# A helical minibinder against a NadR/Ttd14 AAA domain

A lysine stands out at this site on the NadR/Ttd14 AAA domain-containing protein, offering a binder a positive charge, a long aliphatic stem and a backbone within hydrogen-bonding reach. Beside it lies a helical surface of alanine, leucine and methionine, rimmed with charges. Every structure and outcome here was predicted, and none was measured.

Target sequence: MKIAIVGPESCGKSTLAQDLSAALNAPWVAEYVREYFAQKGTNDYQLSDIIAIAQGQLAAEAAHNAPLLICDTTALVCKIWAQVRYGHCPDALTALYHPQDYALHLLTRPDLPWEPDPLRENPNDRDYLFDLYEADLKASGANYVVVAGARKRRLAIAMEEVLELRKKSND

Starting minibinder: DIIDMFAAFAALFKDADDDEEDLRVYKKQAKELMDELRSNKGGDEEDALELAKQLRFLYEFWNEDDEQ

In silico complex, binder last:
Amino acid sequence: MKIAIVGPESCGKSTLAQDLSAALNAPWVAEYVREYFAQKGTNDYQLSDIIAIAQGQLAAEAAHNAPLLICDTTALVCKIWAQVRYGHCPDALTALYHPQDYALHLLTRPDLPWEPDPLRENPNDRDYLFDLYEADLKASGANYVVVAGARKRRLAIAMEEVLELRKKSND
Amino acid sequence: DIIDMFAAFAALFKDADDDEEDLRVYKKQAKELMDELRSNKGGDEEDALELAKQLRFLYEFWNEDDEQ
Repeated sequence: MKIAIVGPESCGKSTLAQDLSAALNAPWVAEYVREYFAQKGTNDYQLSDIIAIAQGQLAAEAAHNAPLLICDTTALVCKIWAQVRYGHCPDALTALYHPQDYALHLLTRPDLPWEPDPLRENPNDRDYLFDLYEADLKASGANYVVVAGARKRRLAIAMEEVLELRKKSND
Repeated sequence: DIIDMFAAFAALFKDADDDEEDLRVYKKQAKELMDELRSNKGGDEEDALELAKQLRFLYEFWNEDDEQ
């Protein structure tokens, strides 16, 4: 079964993925986006790059054949990214996100206070992005829980939910 | 080394209070791992090593001062 960790940037997704991987002795998949732009050699991008990143992320997931897999992000991040950046998500990108392929989504809440920046127009960017993630998860009928608080609490929430799912699947 | 860590961990969690709800989740998982190690279900060294790693992680993670 696959567990997806989703949410705004800088909300502790990679930390939670690694902690949960260690606690449950399960492999984890890192974000592909870093590798993609390293190979591309520039940070310039267009919508076709977001689609390619989603495809690469799914390929990284598919390279694993384990009973439990922790996915640091998935195609949902690319879907929200396209919606925010371009005002729409093309059908090709929407078709790459299959929420029912994940037994659980762990939605990370932004914990850090907003830092003021006189040039920033939206001081609650991460809160706004969090709301977009949650709205999409609700609309698609995805199984999800919100993960918030300190690192110990985040792992406690995640570990309890995943262990409960493993118990049900063995029944 | 693994045996020493297991013995210390089993003694500590056995006596710890349930002061926090989050701590209860860690104790439950640690207890399950300890029970699996005691039952000697795997029988081989590789399985025992992986269980001990998980147990060590939970112990260190729970007892770690918050570095945030």

Residues numbered 150 and above are the target's; the rest are the binder's unless marked otherwise. At the start, Tyr26 on binder helix 2 hydrogen-bonded to the backbone of that lysine, Lys152, while Phe57 and Phe61 on helix 3 packed around Leu155.

## Helices 2 and 3 across the nonpolar surface

Due to glutamine 29 to valine, glutamate 50 to glutamine and aspartate 66 to alanine, the predicted interaction was reinforced. Val29 kept the contacts with Met159 and Leu163, which plausibly suit a nonpolar partner. Gln50 retained the hydrogen bond to target Asn25 and added packing, while Ala66 gave up a glancing contact with Ala150. This design became the running best.

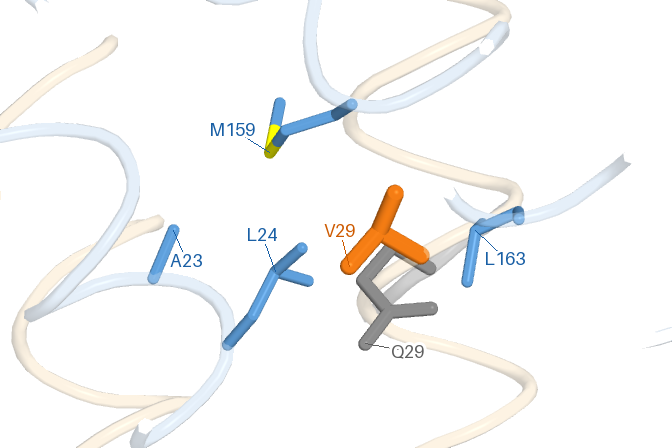
Glutamine 29 to valine beside Met159 and Leu163, with the old side chain gray, the new one orange and target residues blue. Each close-up shows one of several predicted models, with close polar atoms joined by dashes; the discussion ignores those that don't recur across predictions.

In the variant with glutamine 50 to asparagine, phenylalanine 57 to aspartate and glutamate 64 to aspartate, the binder's modelled hold was far weaker. It could not be placed reliably. Phe57 had covered target Asp19, Ala22 and Ala23, where a carboxylate would probably face both burial and repulsion.

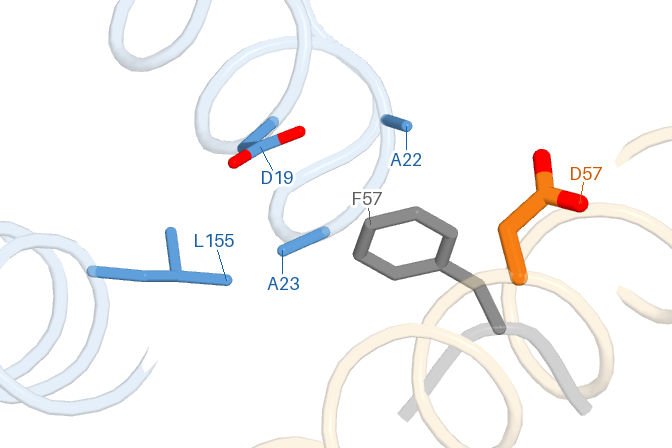
Phenylalanine 57 to aspartate beside target Asp19, Ala22 and Ala23.

Judged against the running best, glutamine 50 to lysine, glutamine 54 to alanine and tryptophan 62 to arginine conferred greatly diminished predicted binding. No convincing complex emerged. Alanine cannot make Gln54's hydrogen bond to the backbone of target Ala23, and arginine would bring positive charge where Trp62 had rested on Lys152.

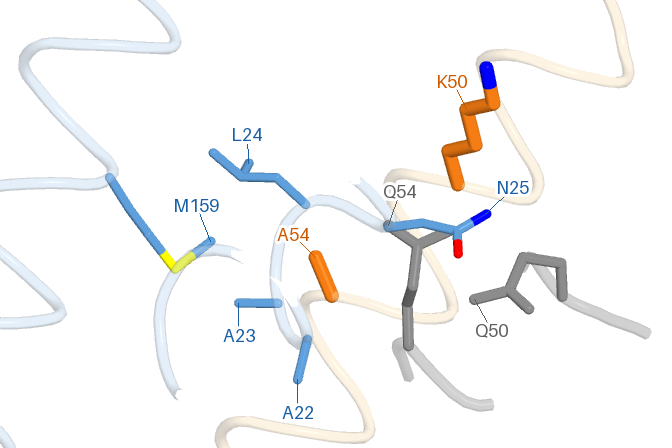
Glutamine 54 to alanine and glutamine 50 to lysine near target Ala23 and Asn25.

Consider glutamate 32 to glutamine with phenylalanine 57 to leucine, which sharply worsened computed binding and left the pose uncertain. Glu32 had only grazed Leu163 and Lys167. Leucine may cover the target's alanines less well than a flat ring, though neither replacement was tried alone.

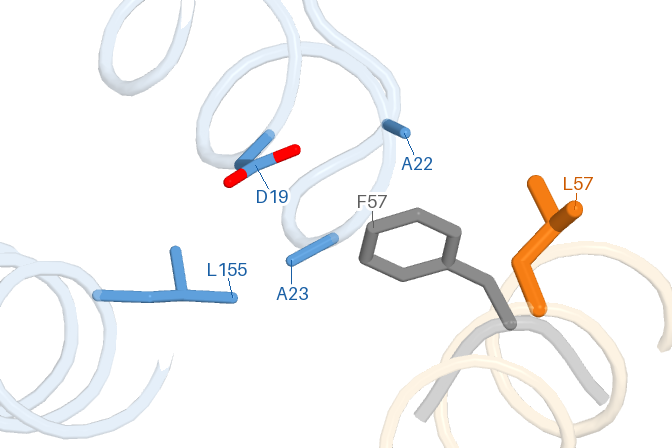
Phenylalanine 57 to leucine beside target Asp19, Ala22 and Ala23.

## Around the basic rim, Arg151 to Arg153

Aspartate 22 to alanine with glutamate 64 to asparagine was favorable for predicted binding, and both were carried forward. Ala22 surrendered a salt bridge to Arg153, but binder Asp19 formed one instead, apparently compensating. Asn64 lost only marginal contacts with Arg151 and Lys152.

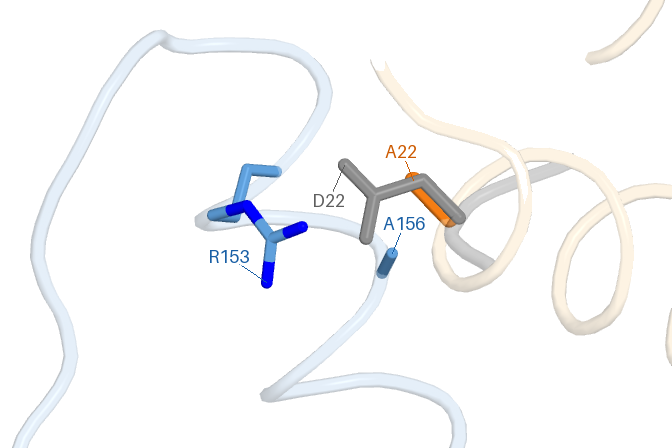
Aspartate 22 to alanine beside Arg153 and Ala156.

Due to leucine 12 to glycine and glutamate 67 to asparagine, the modelled interaction was strengthened, and both were kept. Position 12 had no lasting target contact either way. Whereas Glu67 had merely brushed Arg151, Asn67 hydrogen-bonded to it, packed against it and Lys152, and paired backbone to backbone with Lys152. This anchoring of the tail is the likelier explanation.

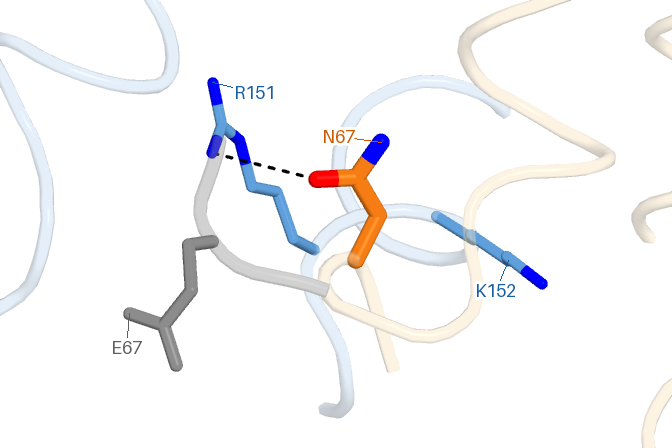
Glutamate 67 to asparagine beside Arg151 and Lys152, with the old binder superposed on the new pose.

In the variant with valine 25 to phenylalanine, valine 29 to leucine, tryptophan 62 to glutamine and asparagine 67 to glutamine, the expected hold was much weaker, with no dependable pose. Val25 had lain against Ala156 and Glu160, and Val29 against Met159 and Leu163, so larger residues may have crowded the helices. Two partners of Lys152 changed as well.

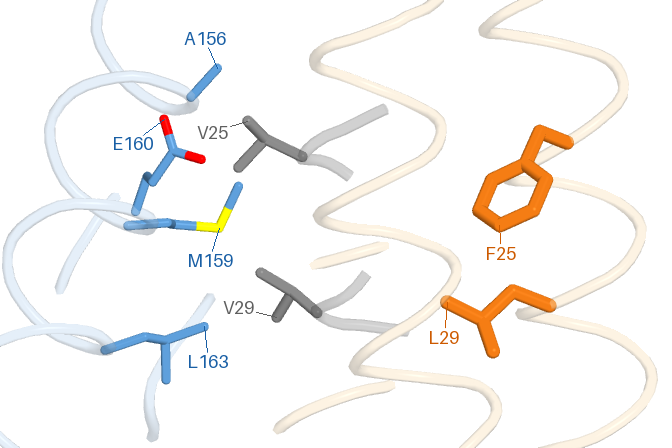
Valine 25 to phenylalanine and valine 29 to leucine, superposed on the earlier pose near Ala156, Met159, Glu160 and Leu163.

Against the running best, glutamate 32 to glutamine with asparagine 67 to glutamine gave far poorer predicted binding. Gln32 gained a hydrogen bond to the Leu163 backbone, but Gln67, one methylene longer than asparagine, kept only packing against Arg151. Despite new contacts along helix 2, Tyr26 lost Leu155 and Met159, and Arg24 lost its salt bridge to Glu160.

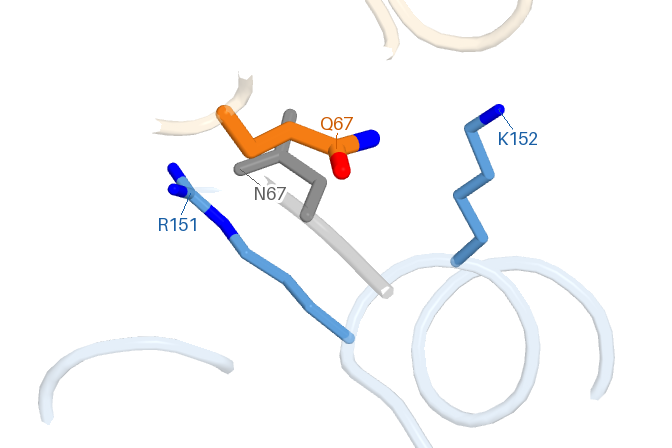
Asparagine 67 to glutamine beside Arg151 and Lys152.

## The aromatic core and its neighbors

Take glutamate 21 to glutamine, valine 25 to leucine, phenylalanine 61 to isoleucine and asparagine 67 to aspartate, which greatly worsened modelled binding. Positions 21 and 25 kept their contacts, but Ile61 no longer reached target Asp19 or Arg151, and Asp67 only skimmed Arg151. Both 62 and 67 lost their backbone hydrogen bonds to Lys152, suggesting a loosened tail.

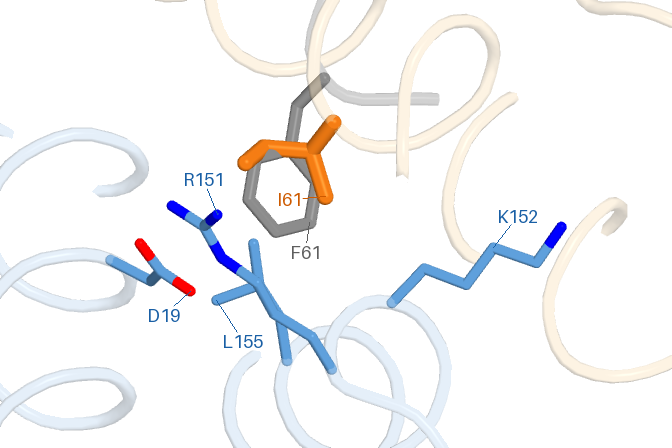
Phenylalanine 61 to isoleucine among target Asp19, Arg151, Lys152 and Leu155.

Aspartate 19 to tryptophan, glutamate 32 to phenylalanine, glutamine 50 to tyrosine and phenylalanine 57 to leucine were together strongly unfavorable for predicted binding. Without a trustworthy pose, I can only suspect the removal of the acid paired with Arg153, the amide bonded to target Asn25 and the ring over the target's alanines.

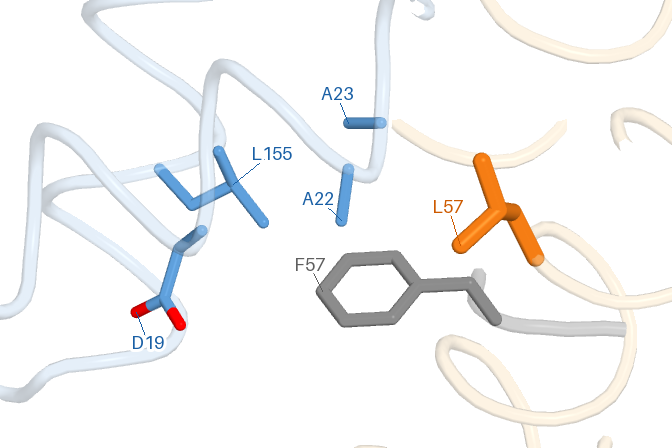
Phenylalanine 57 to leucine, superposed on the earlier pose beside target Asp19, Ala22 and Ala23.

Due to arginine 24 to leucine, valine 29 to leucine, glutamine 54 to lysine and leucine 58 to histidine, the computed interaction was severely undermined, and its geometry was uncertain. Leucine could not replace Arg24's salt bridge to Glu160. Histidine probably suited Met159 less well than Leu58 had, and lysine may have been a poor substitute for the amide at target Ala23.

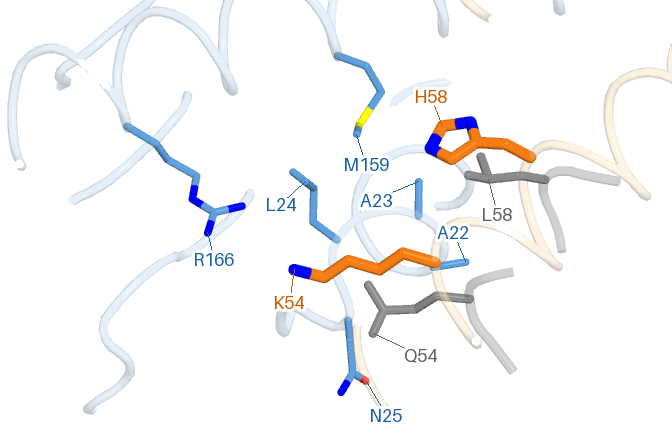
Glutamine 54 to lysine and leucine 58 to histidine near target Ala23, Asn25 and Met159.

In the variant with aspartate 19 to tryptophan, tyrosine 26 to tryptophan, phenylalanine 57 to leucine and tryptophan 62 to arginine, the predicted hold was far weaker. No reliable arrangement was found. Tyr26 had fitted among Lys152, Leu155, Ala156 and Met159, where a bulkier ring without the hydroxyl may fit badly, but three other contact residues changed with it.

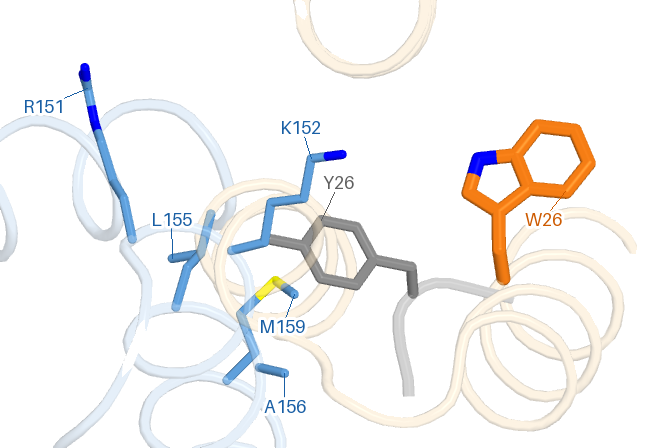
Tyrosine 26 to tryptophan, superposed on the earlier pose among Lys152, Leu155, Ala156 and Met159.

Judged against the running best, lysine 28 to glutamate with phenylalanine 61 to valine conferred essentially no change in predicted binding, and the design was not adopted. Position 28 exchanged a salt bridge to Glu164 for one to Lys167. Val61 still touched Arg151, Lys152 and Leu155 but lost target Asp19, and the hydrogen bonds from Trp62 and Asn67 disappeared. A gain and a loss may have cancelled.

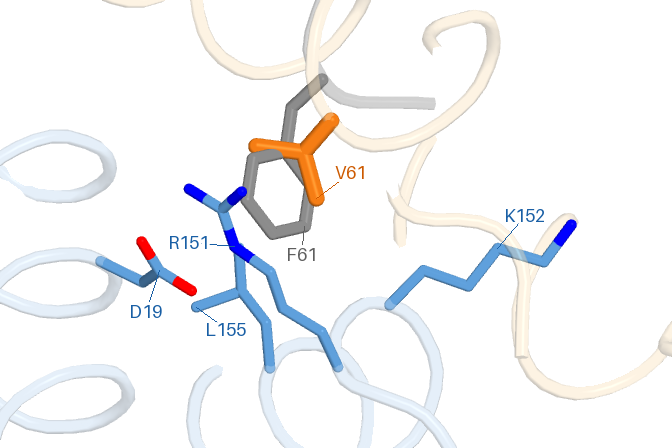
Phenylalanine 61 to valine among target Asp19, Arg151, Lys152 and Leu155.

## The charged flanks and the faces between them

Consider methionine 5 to glutamate, lysine 28 to glutamate, arginine 38 to leucine and glutamine 68 to aspartate, which improved computed binding and were all carried forward. Positions 5 and 38 stayed off the interface. Glu28 again turned repulsion with Lys167 into a salt bridge, although it sat near Glu160, and Asp68 turned a faint contact with Lys152 into another. Better charge matching plausibly helped.

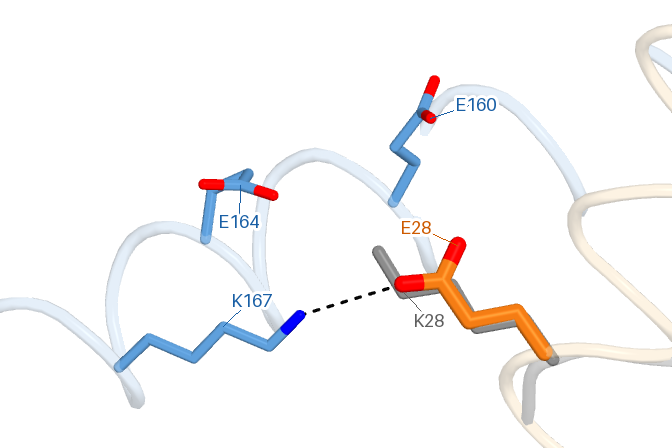
Lysine 28 to glutamate near Glu160, Glu164 and Lys167.

Glutamine 50 to histidine, glutamine 54 to lysine, phenylalanine 57 to leucine and phenylalanine 61 to tyrosine were together highly unfavorable for modelled binding. The binder took a different pose in which none of the four held a target contact. Their former strip of contacts, from target Asn25 to Lys152, had presumably helped to orient helix 3.

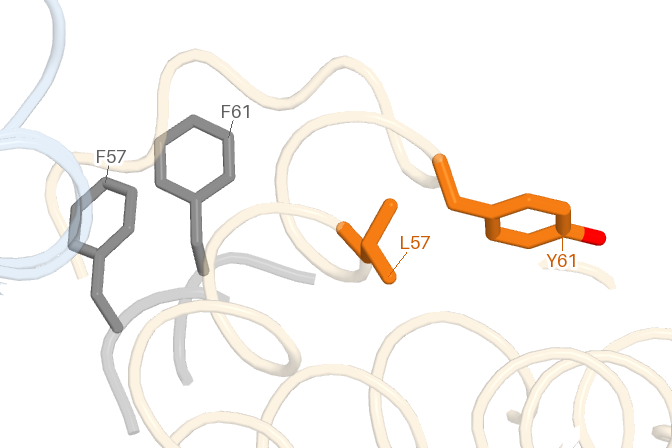
Phenylalanine 61 to tyrosine and phenylalanine 57 to leucine, with the old binder superposed on the new pose and no target residue near enough to draw.

Due to tyrosine 26 to leucine, glutamate 32 to lysine, leucine 33 to alanine and asparagine 67 to phenylalanine, the predicted interaction was badly undermined. Phe67 preserved the tail's packing and backbone bond, but Leu26 made none of the tyrosine's contacts, and positions 32 and 33 lost their slight ones. The binder shifted, bringing helix 1 against Leu163 and Lys167 and breaking salt bridges to Arg153 and Glu160, perhaps for want of Tyr26.

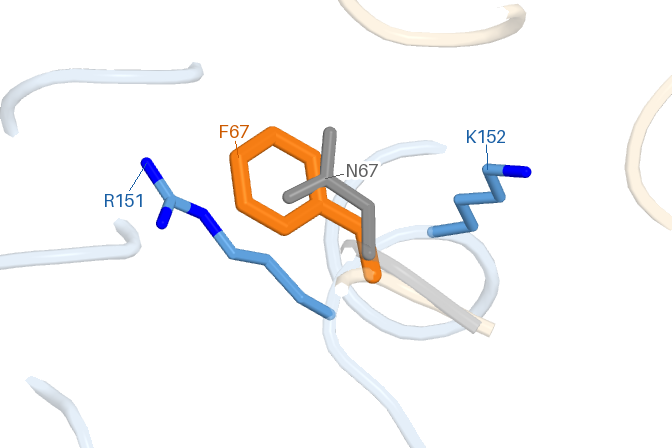
Asparagine 67 to phenylalanine beside Arg151 and Lys152.

## The outlying loop and the contact helices

In the variant with lysine 14 to glutamate and alanine 16 to glycine, the modelled hold was much weaker. Neither loop position engaged the target before or after, so direct contacts do not explain it. Gln54 lost its packing against target Ala23 and Asn67 its backbone bond to Lys152, which may reflect an effect on the binder's fold.

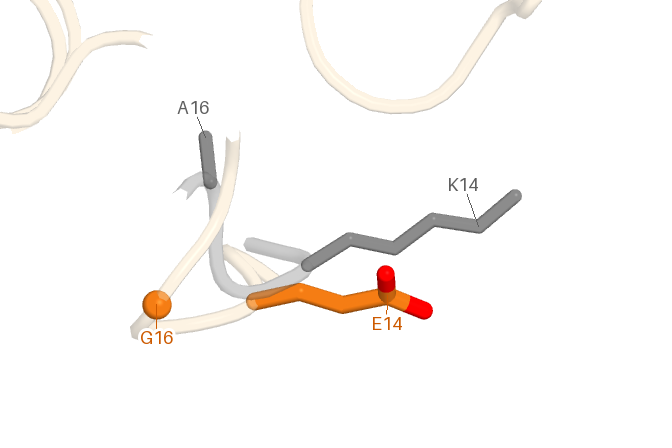
Lysine 14 to glutamate and alanine 16 to glycine, with no target residue near enough to draw.

Relative to the running best, arginine 24 to lysine, valine 29 to isoleucine, glutamate 32 to phenylalanine and phenylalanine 61 to glutamate conferred greatly diminished predicted binding, with no credible pose. The first two replacements were conservative. Glutamate at 61, despite nearby Arg151 and Lys152, was probably ill suited to replace a ring against Leu155 and target Asp19.

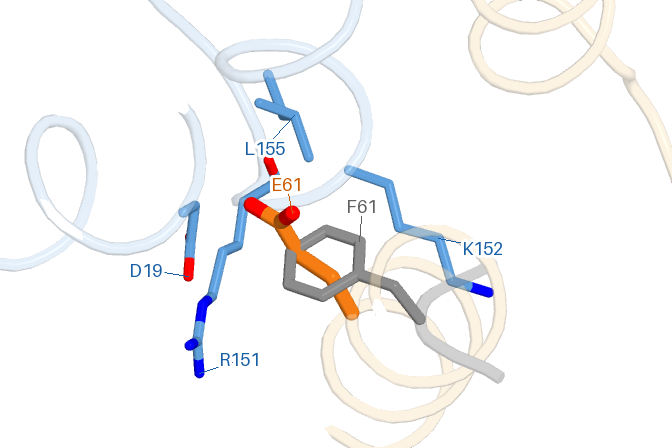
Phenylalanine 61 to glutamate, superposed on the earlier pose among target Asp19, Arg151, Lys152 and Leu155.

Take glutamate 21 to aspartate, glutamate 28 to lysine, glutamine 50 to histidine and phenylalanine 57 to glutamate, which sharply worsened computed binding and left the binder's placement unresolved. They shortened an acid that had bridged to Arg153, removed the one paired with Lys167 and altered the partner of target Asn25. A carboxylate at 57 was again likely to conflict with target Asp19.

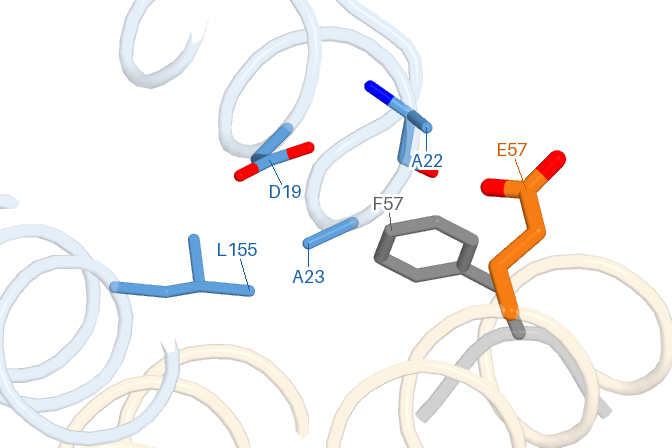
Phenylalanine 57 to glutamate, superposed on the earlier pose beside target Asp19, Ala22 and Ala23.

## The whole interface

The best design overall was the one that introduced Glu5, Glu28, Leu38 and Asp68, having inherited Gly12, Ala22, Val29, Gln50, Asn64, Ala66 and Asn67. Its predicted binding was far better than that of the starting design.

Its sequence: DIIDEFAAFAAGFKDADDDEEALRVYKEVAKELMDELLSNKGGDEEDALQLAKQLRFLYEFWNNDAND

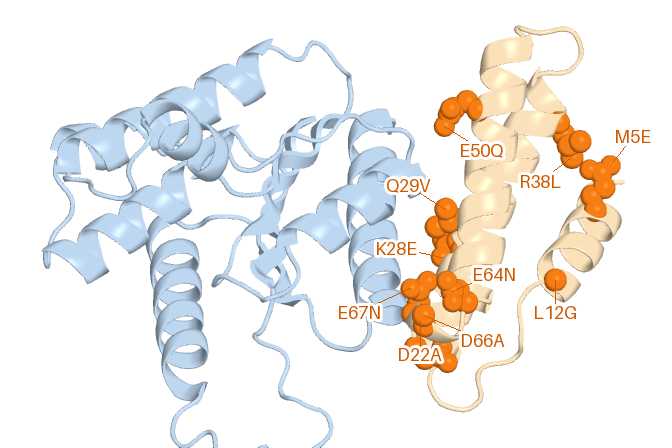
The final complex, with the target pale blue, the binder pale orange and side chains that differ from the start as orange spheres.

Because replacements always came in groups, preferences at single positions remain inferences. The predictions favored an aromatic core: Tyr26 bonded to the Lys152 backbone, Phe57 over target Ala22 and Ala23, Trp62 against Lys152, and a nonpolar residue at 61, where phenylalanine made the fullest contacts. Around it they favored the aliphatic Val25, Val29 and Leu58 near Met159, and glutamines at 50 and 54 for target Asn25 and Ala23.

At the rim, they favored a tail held to Lys152 by the Asn67 backbone and Asp68, acids at 19 and 21 for Arg153, Arg24 for Glu160, and Glu28 for Lys167. They argued against designs that replaced Tyr26 or Phe57, put charge into the aromatic core, enlarged the two valines, or altered the loop at 14 and 16.